User: What surface of fructosamine kinase does this nanobody cover?

Target: MDTFVKNTTGRAADWEAAGLDWLARAEPDGGVRICRVLGRPDGGLELERIREAAPSKSAAGAFGQALAVTHDAGAPAFGAGPDGWEGDGYQGPAGQQLDLRLGSWGSWGEFCAAARVAPLVRAGRFGADERALFGKLCDRLRAGDFDDDDAPARCHGDLWSGNVLWTEDEVVLIDPTAFGGHRESDLAALSLFGAPHLREIIAGYQQVHPLQEGWEDRVALHQIHLMLLHAVLFGGGYVTRALEIARRYA

Starting nanobody: QVQLVETGGGSVQAGDSLTLSCAASERTDNLLYMGWYRQVPGKEREPVAALDLMLGEINYADSVEGRFTISRDNAKNTMYLRMSSLKPEDTAVYYCAALIFDRYLGFTLYWGQGTQVTVSS

Predicted structure:
């Protein structure tokens, strides 16, 4: 396989490598294939280059099954970083990365409120009424209104369709912001900009780990993080979309 | 790899018009967003106007809506910000930005070096 070298260096490169390595530990158990870190030239990243092929239904079904296995490999808590990682991670595009809050929460709702919603609302340009609306959403999250029995999953953290590389036989994942999270959040990210064969991915996933009742109604809730991140970075329609989500679930 | 070069900044009087240009060094097939930001010393950089290709929208900050117009010339790989009815409050360094997706590098937000716009009373 060919390789390529990213210009990313320092702690940001360490962060990406830690996420890739942590996700890849599920591969021997049937987890999804992860782009390999082949080296650290000058503190950067030398990565496996993937020979792409057209998406197929059979690869999509296999991906769904493998993703459930990767998620089931788990994390010690909601909000936990890759094993051995200290401090916060990074999110957002190269050229304007933001801190990604990590930590240890026993409940998804408490984690989501404290580490995903509240920090981005504080960073964003919201008026008093809008901040109050996000406050109501955070109150419901902290109260456990959206919690379930699923243990913290080993999430990719940025699982939109562009980070899914299709090969002849399988999917390979790239560019994670990996942390202990809710499995529905990764699946919601796949639907945000469309993914090939999403129905087959979900069907394969549910053969290994059936999703909790009502998951389809929660897809938009699990997109709140990405909408708030984009609202902070770009403003515009992302502000509107984040508010629509808050109104729906607050 | 992509470089953005702003031109068109300068000093003008209140009520004047000015057009900024942002030329990209190469054609960008996976362009997802192009926008203008501005920064006043001691404050954070803020969005001004954007072509959001992910949502299919054109967005303006409330403070400039109706006065500024963003446009793009795809053949020249260039974005423009036409600023009319300029006010002293529009004085800032203006930056263009482009969000480009690369399957291996991910999202990268490229920034220009900035161009000063100064509006006198």
């Amino acid at each position: 396989m060919d390789t390529f070298v990213k210009n990313t260096t320092g702690r940001a490169a360490d962060w990406e490598a830690a996420g890739l390595d942590w996700l890849a530990r599920a591969e021997p158990d049937g987890g999804v294939r992860i782009c390999r870190v082949l080296g650290r030239p000058d503190g950067g990243l030398e990565l496996e280059r993937i020979r792409e092929a057209a998406p197929s239904k059979s690869a999509a079904g296999a991906f769904g099954q493998a993703l459930a296995v990767t998620h089931d490999a788990g994390a010690p808590a909601f909000g936990a970083g890759p094993d051995g990682w200290e401090g916060d991670g990074y999110q957002g595009p190269a050229g304007q990365q933001l801190d990604l809050r990590l930590g240890s929460w026993g409940s998804w709702g408490e984690f989501c409120a404290a580490a995903r919603v509240a920090p981005l609302v504080r960073a964003g340009r919201f008026g008093a009424d809008e901040r109050a609306l996000f406050g109501k959403l955070c109150d419901r999250l902290r109260a456990g209104d959206f919690d379930d029995d699923d243990a913290p999953a080993r999430c990719h953290g940025d699982l939109w369709s562009g980070n899914v590389l299709w090969t002849e036989d399988e999917v390979v994942l790239i560019d994670p912001t990996a942390f202990g999270g809710h499995r529905e959040s990764d699946l919601a990210a796949l639907s945000l900009f469309g993914a090939p064969h999403l129905r087959e991915i979900i069907a394969g996933y549910q053969q290994v780990h059936p999703l909790q009742e009502g998951w389809e109604d929660r897809v938009a809730l699990h997109q709140i993080h990405l909408m708030l991140l984009h609202a902070v970075l770009f403003g515009g329609g992302y502000v509107t979309r984040a508010l629509e989500i808050a109104r729906r679930y607050a | 790899q992509v470089q953005l070069v702003e031109t068109g900044g300068g000093s003008v009087q209140a009520g004047d018009s000015l057009t900024l240009s942002c030329a990209a060094s190469e054609r960008t097939d996976n362009l997802l967003y192009m926008g203008w930001y501005r920064q006043v010393p001691g404050k954070e950089r803020e969005p001004v106007a954007a072509l959001d290709l992910m949502l299919g929208e054109i967005n303006y900050a409330d403070s400039v809506e109706g006065r500024f117009t963003i446009s793009r010339d795809n053949a020249k790989n260039t974005m423009y910000l036409r600023m009319s009815s300029l006010k002293p409050e529009d004085t800032a360094v203006y930056y263009c930005a482009a969000l480009i997706f690369d399957r291996y590098l991910g999202f990268t937000l490229y920034w220009g070096q900035g161009t000063q716009v100064t509006v006198s009373s």

Model: Its CDR1 and CDR2 sit against a helical patch around target F234, Y238 and R241. CDR3 runs across the target loops bearing P93, A94 and W160, reaching F4, K6, R49 and E52. Numbering is sequential along each chain, not by an antibody scheme. All structures and outcomes here are computed predictions, not measurements.

User: True or false: L55A strengthens predicted binding.

Model: False; predicted binding gets far weaker. In CDR2, L55 rests against target G237, Y238 and R241. With alanine, the nanobody cannot be placed reliably, suggesting that a methyl group is too small to fill this spot. The starting design remains the parent sequence, on which the next mutation is made.

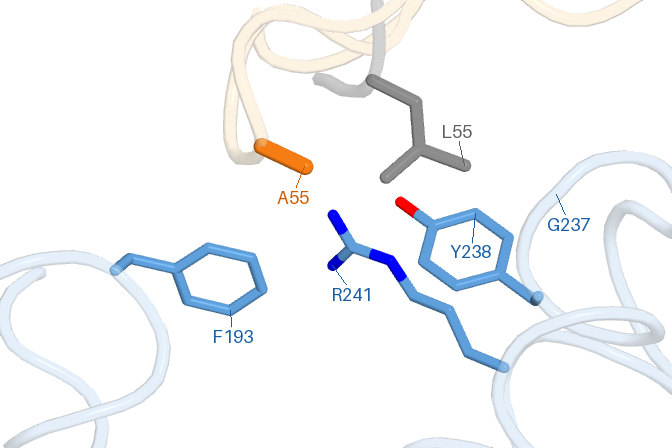
L55A beside target G237, Y238 and R241, with the old side chain gray, the new one orange and target residues blue. Throughout, dashed lines are the polar contacts of just the one model drawn; the text follows the consensus of the predictions, so the two can differ.

User: What outcome would you anticipate from F101S/Y104E?

Model: Essentially no predicted change. In CDR3, serine gives up F101's contacts with target W160 and G162. Glutamate keeps Y104's contact with target F4, loses L165 and a hydrogen bond to the I50 backbone, and forms a salt bridge with R49. The effects may cancel, or both may be small. Neither mutation is kept.

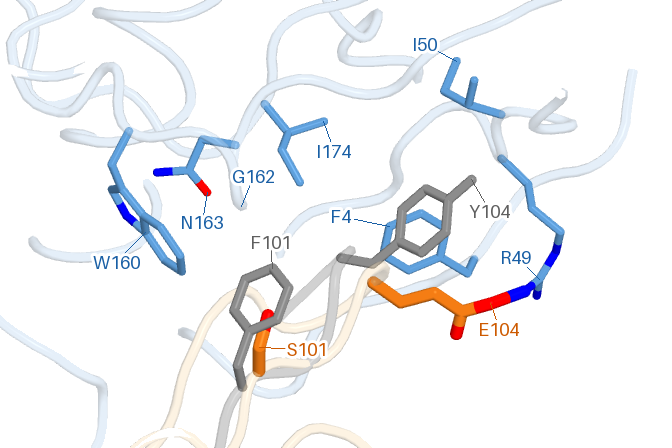
F101S/Y104E with target F4, R49, W160 and G162.

User: Does L99V/T108K compromise recognition of the target?

Model: Yes, predicted recognition suffers badly. In the parent's CDR3, L99 touches target P93 and F234, and T108 touches A94. The variant has no dependable bound arrangement. Valine may fall short, or lysine may fit poorly, but this round cannot separate the two. Both are dropped.

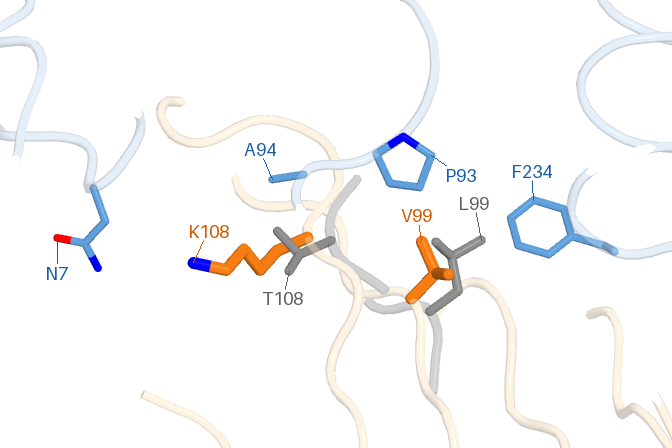
L99V/T108K with target P93, A94 and F234.

User: Is the L109R variant predicted to bind more tightly or more loosely than the parent sequence?

Model: Far more loosely in the prediction, so leucine stays. CDR3's L109 lies against target P93, Q96 and F234, while its backbone hydrogen-bonds to that of A94. No convincing complex emerges with arginine, whose charge probably suits this largely nonpolar site poorly.

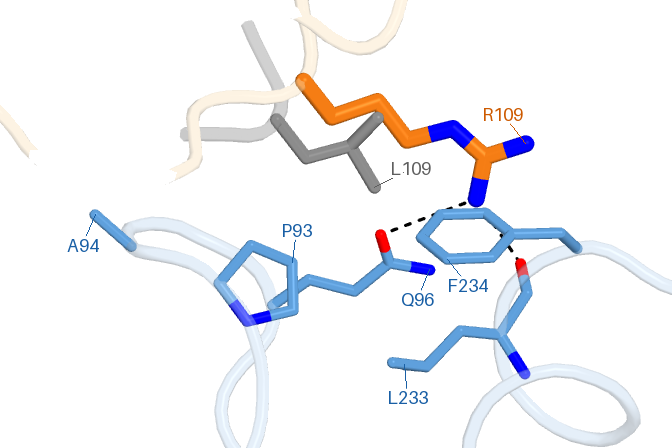
L109R with target P93, A94, Q96 and F234.

User: Any predicted binding benefit from Y33V/N59H?

Model: None. It is a large predicted liability and is discarded. Y33 in CDR1 contacts target F234, and N59 in CDR2 contacts target G236. The variant's placement is too uncertain to describe. Losing the aromatic contact is a plausible cause, but histidine could contribute too.

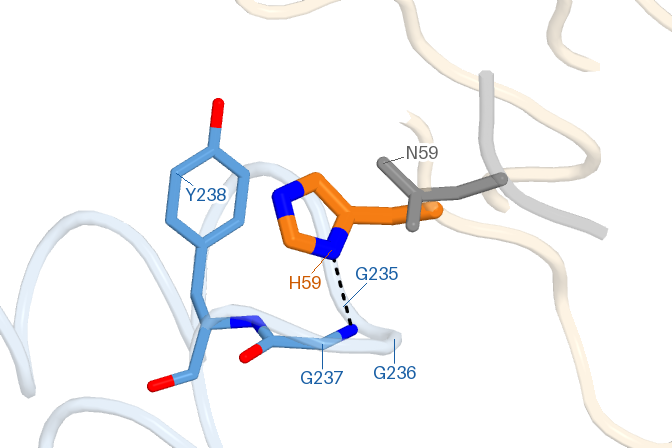
N59H with target G235, G236, G237 and Y238.

User: True or false: L55G strengthens modelled binding.

Model: False; modelled binding gets far weaker, and L55 stays. Glycine removes the side chain that meets target G237, Y238 and R241, again leaving no reliable complex. It may also loosen the loop, but the similar result with alanine points to lost packing.

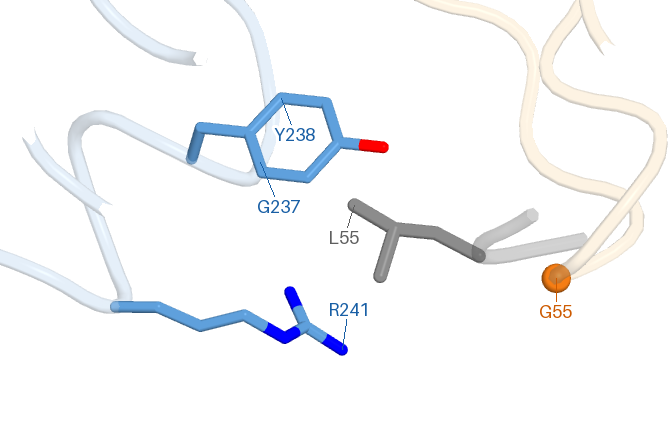
L55G laid onto the parent's pose, with target G237, Y238 and R241.

User: If you tried L105Q, what would you expect?

Model: A predicted improvement. CDR3's L105 only leans on target K6. Glutamine touches target K6 and N7 and hydrogen-bonds to the V5 and N7 backbones and the N7 side chain. Its amide seems a better match for this polar stretch, even though binder F101 loses contact with target G162 and binder Y104 loses its bond to target I50. L105Q joins the parent sequence.

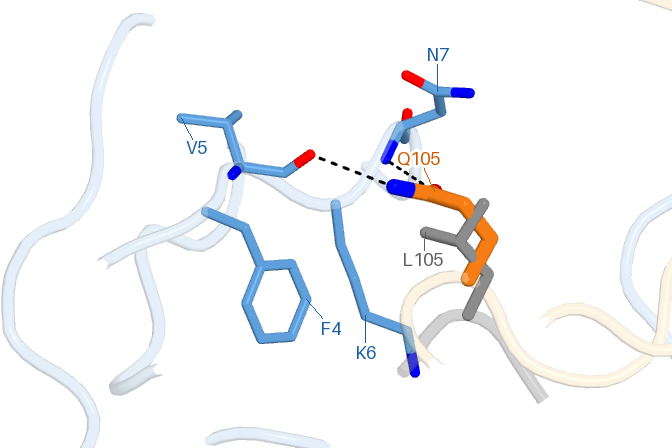
L105Q with target V5, K6 and N7.

User: Does F107S compromise recognition?

Model: No, predicted recognition improves. Serine gives up the ring's packing against target P93 and W160 but keeps the backbone hydrogen bond to A94. Elsewhere, binder M54 reaches target F193, binder F101 regains target G162, and binder R103 bonds to that glycine's backbone, while binder Y104 loses a hydrogen bond to target R49. A smaller residue may let CDR3 settle better. F107S is carried forward.

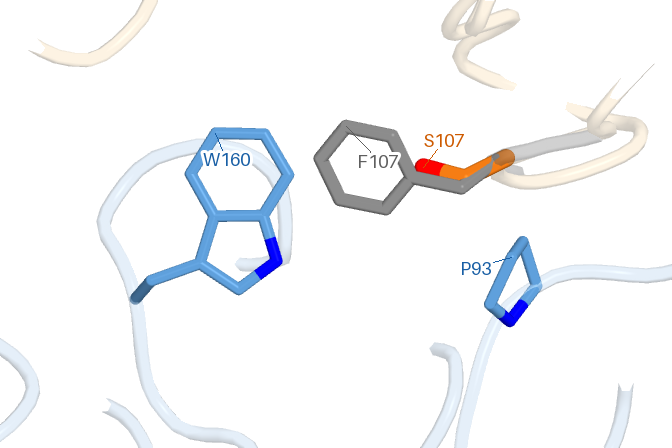
F107S with target P93 and W160.

User: Is predicted binding tighter or looser with Y104R?

Model: Neither; it is predicted to bind about as well. Arginine lies against target F4 and R49, as tyrosine does. It brings a positive charge close to R49 without evident cost, suggesting a tolerant position. The parent keeps Y104.

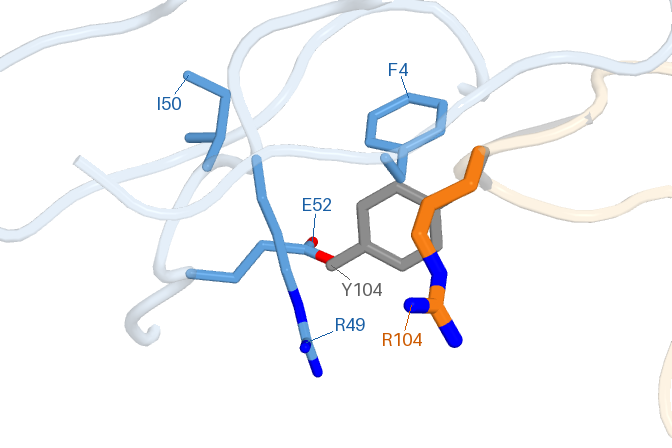
Y104R with target F4, R49, I50 and E52.

User: Any modelled benefit from L55T?

Model: None; it is a predicted liability. Leucine sits against target G237, Y238 and R241, whereas threonine only grazes the latter two. Binder Y104 regains its hydrogen bond to target R49, but that apparently cannot offset a shorter, more polar side chain at 55. Leucine stays.

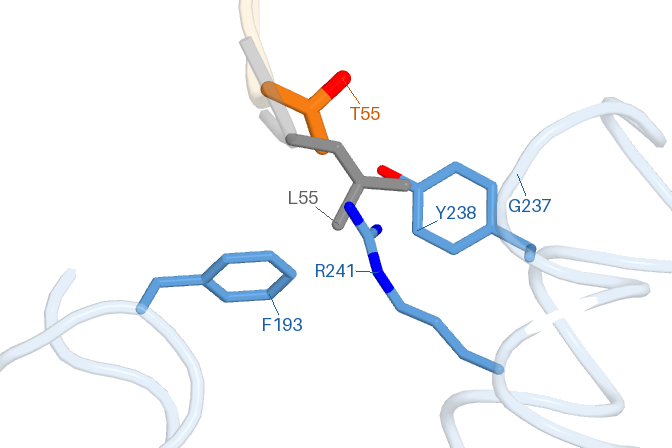
L55T with target G237, Y238 and R241.

User: True or false: Y104W strengthens computed binding.

Model: False; computed binding is essentially unchanged. Tryptophan keeps the contacts with target F4 and R49 and adds I50 and L165. The contacts do not explain why that broader coverage brings no gain. The parent sequence stands.

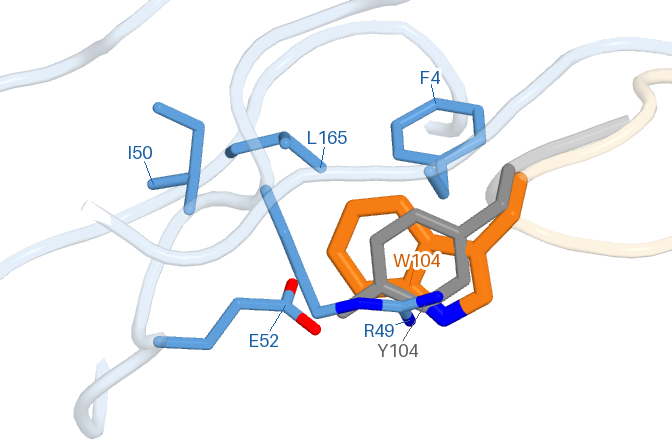
Y104W with target F4, R49, I50 and L165.

User: What would you anticipate from L53K/M54F?

Model: An improvement in predicted binding. In CDR2, position 53 has no consistent target contact before or after. M54 touches target F193, H230, F234 and Y238, while F54 meets W160, F193 and H230, ring-bearing neighbors suited to a hydrophobic side chain. Binder L32 gains target W160, binder E44 gains target R125, and binder Y37 shifts its hydrogen bond from the target's L233 backbone to that of F234. Both mutations enter the parent sequence, though neither can be credited alone.

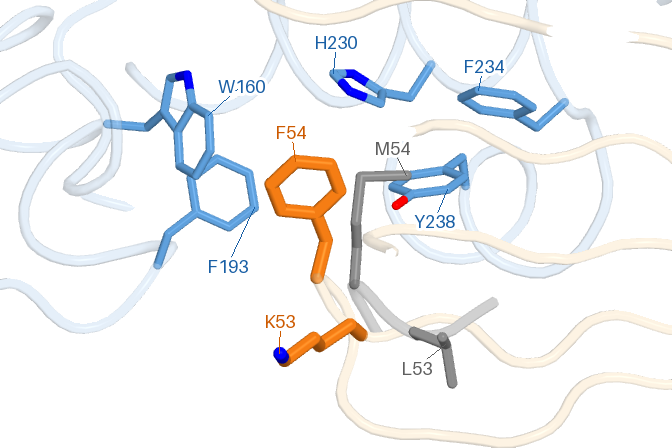
L53K/M54F with target W160, F193, H230, F234 and Y238.

User: Does F54L compromise recognition?

Model: No, predicted recognition is about the same. Leucine retains target F193 but loses W160 and H230. The ring therefore seems dispensable, and hydrophobic contact with F193 may suffice. The parent keeps F54.

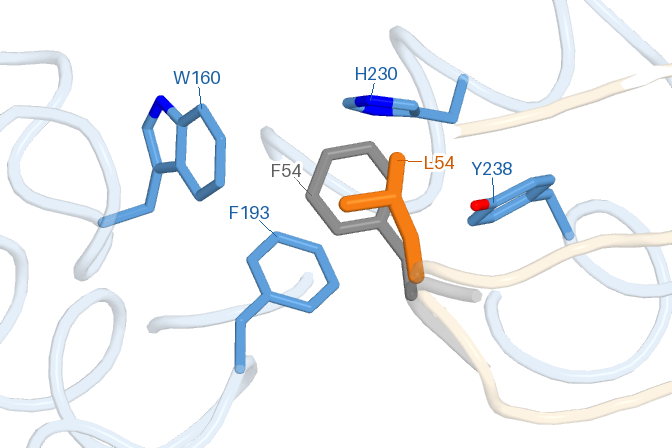
F54L with target W160, F193 and H230.

User: Would Y33D be expected to bind more tightly or more loosely than the parent sequence?

Model: Much more loosely, by prediction. Aspartate leaves target F234 to touch and hydrogen-bond with Y238, while binder D52 loses its own bond to that tyrosine. Binder K53 and F54 pick up target F193 and Y238, respectively. Trading aromatic packing for a charge that may compete with D52 probably outweighs those gains. Y33 stays.

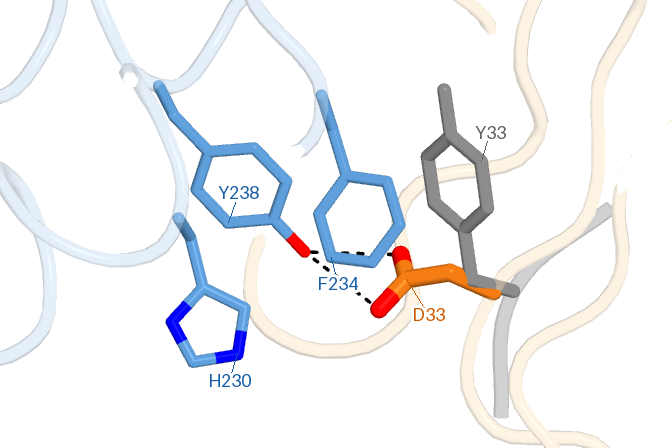
Y33D with target H230, F234 and Y238.

User: Any predicted binding benefit from Y33W/F101S?

Model: None; predicted binding weakens, and the pair is dropped. Tryptophan still meets target F234, but serine loses W160 and G162. In the framework, Y37 loses its bond to the target's F234 backbone, and E44 loses target R125. The larger ring may shift the nanobody, although F101S is never tested alone and could share the blame.

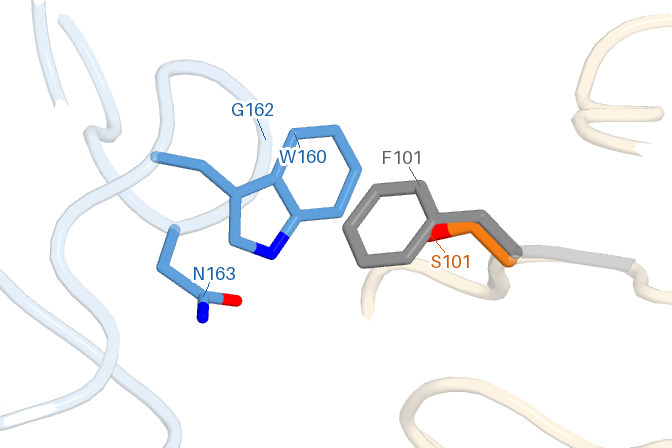
F101S with target W160, G162 and N163.

User: True or false: Y33I strengthens predicted binding.

Model: False; predicted binding gets weaker. Isoleucine keeps target F234 and adds Y238, and binder S107 touches target P93, but binder Y37 again loses its bond to the F234 backbone. Hydrophobicity alone seems insufficient here, and tyrosine's shape may matter. Y33 is retained.

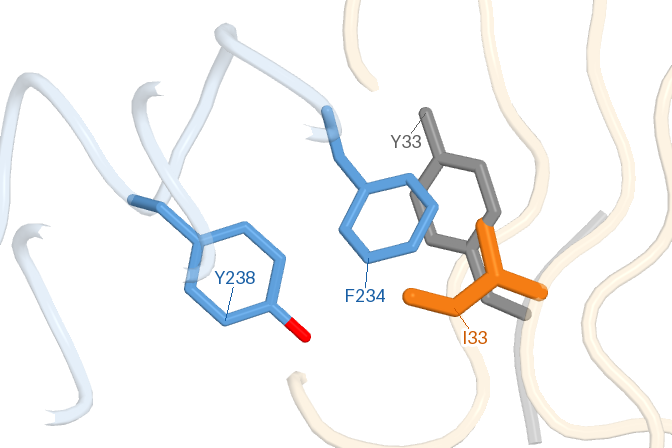
Y33I with target F234 and Y238.

User: If you tried R103K, what would you expect?

Model: Essentially no predicted change. At this CDR3 position, lysine preserves the packing against target E52 and L165 and the salt bridge to E52, losing the hydrogen bond to the G162 backbone. Either long, positive side chain appears adequate. The parent keeps R103.

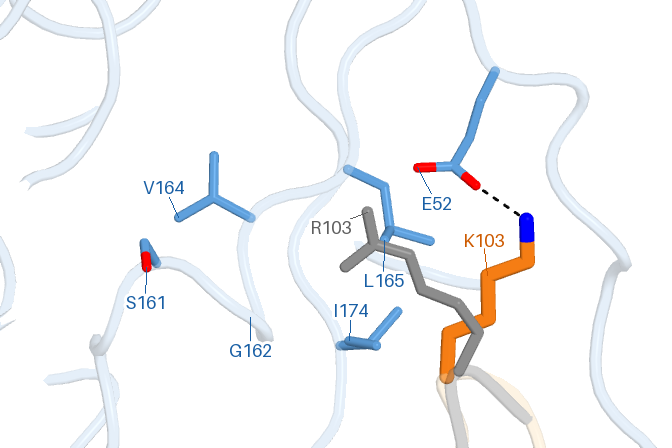
R103K with target E52, G162 and L165.

User: Which design comes out best overall?

Model: The one carrying L53K/M54F/L105Q/F107S. It is predicted to bind far better than the start, with a confidently modelled interface.

Its sequence: QVQLVETGGGSVQAGDSLTLSCAASERTDNLLYMGWYRQVPGKEREPVAALDKFLGEINYADSVEGRFTISRDNAKNTMYLRMSSLKPEDTAVYYCAALIFDRYQGSTLYWGQGTQVTVSS

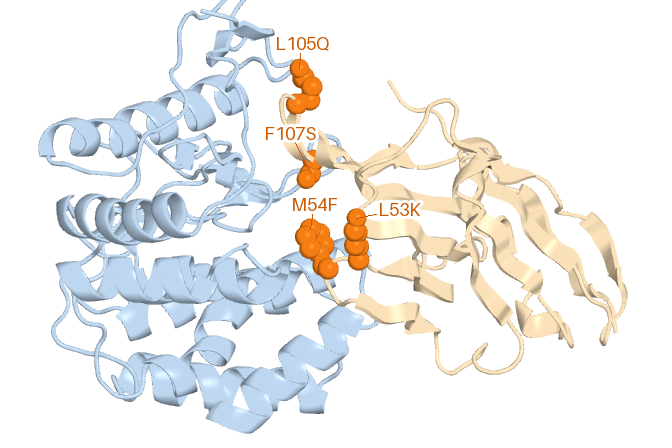
The final complex, with the target pale blue, the binder pale orange and the side chains that differ from the start as orange spheres.

User: What does this target want from a binder?

Model: The predictions favor well-fitted hydrophobic side chains around its helical patch: binder L55 against target G237, Y238 and R241, binder Y33 against target F234, and binder L109 against target P93 and F234. Binder L99 may belong with them, though it is only changed in a pair. Nearby, binder D52 and E57 make polar links to target Y238 and R241, whose importance is untested.

Along CDR3, the predictions favor glutamine at 105 for hydrogen bonds to target V5 and N7, and a small serine over phenylalanine at 107. Binder position 54 accepts phenylalanine or leucine beside target F193, position 103 accepts arginine or lysine beside target E52, and position 104 tolerates varied chemistry.

They disfavor shrinking binder residue 55, putting arginine at 109, and replacing Y33 with an acidic or branched aliphatic side chain. Adding bulk just to touch more of the target offers no dependable predicted gain.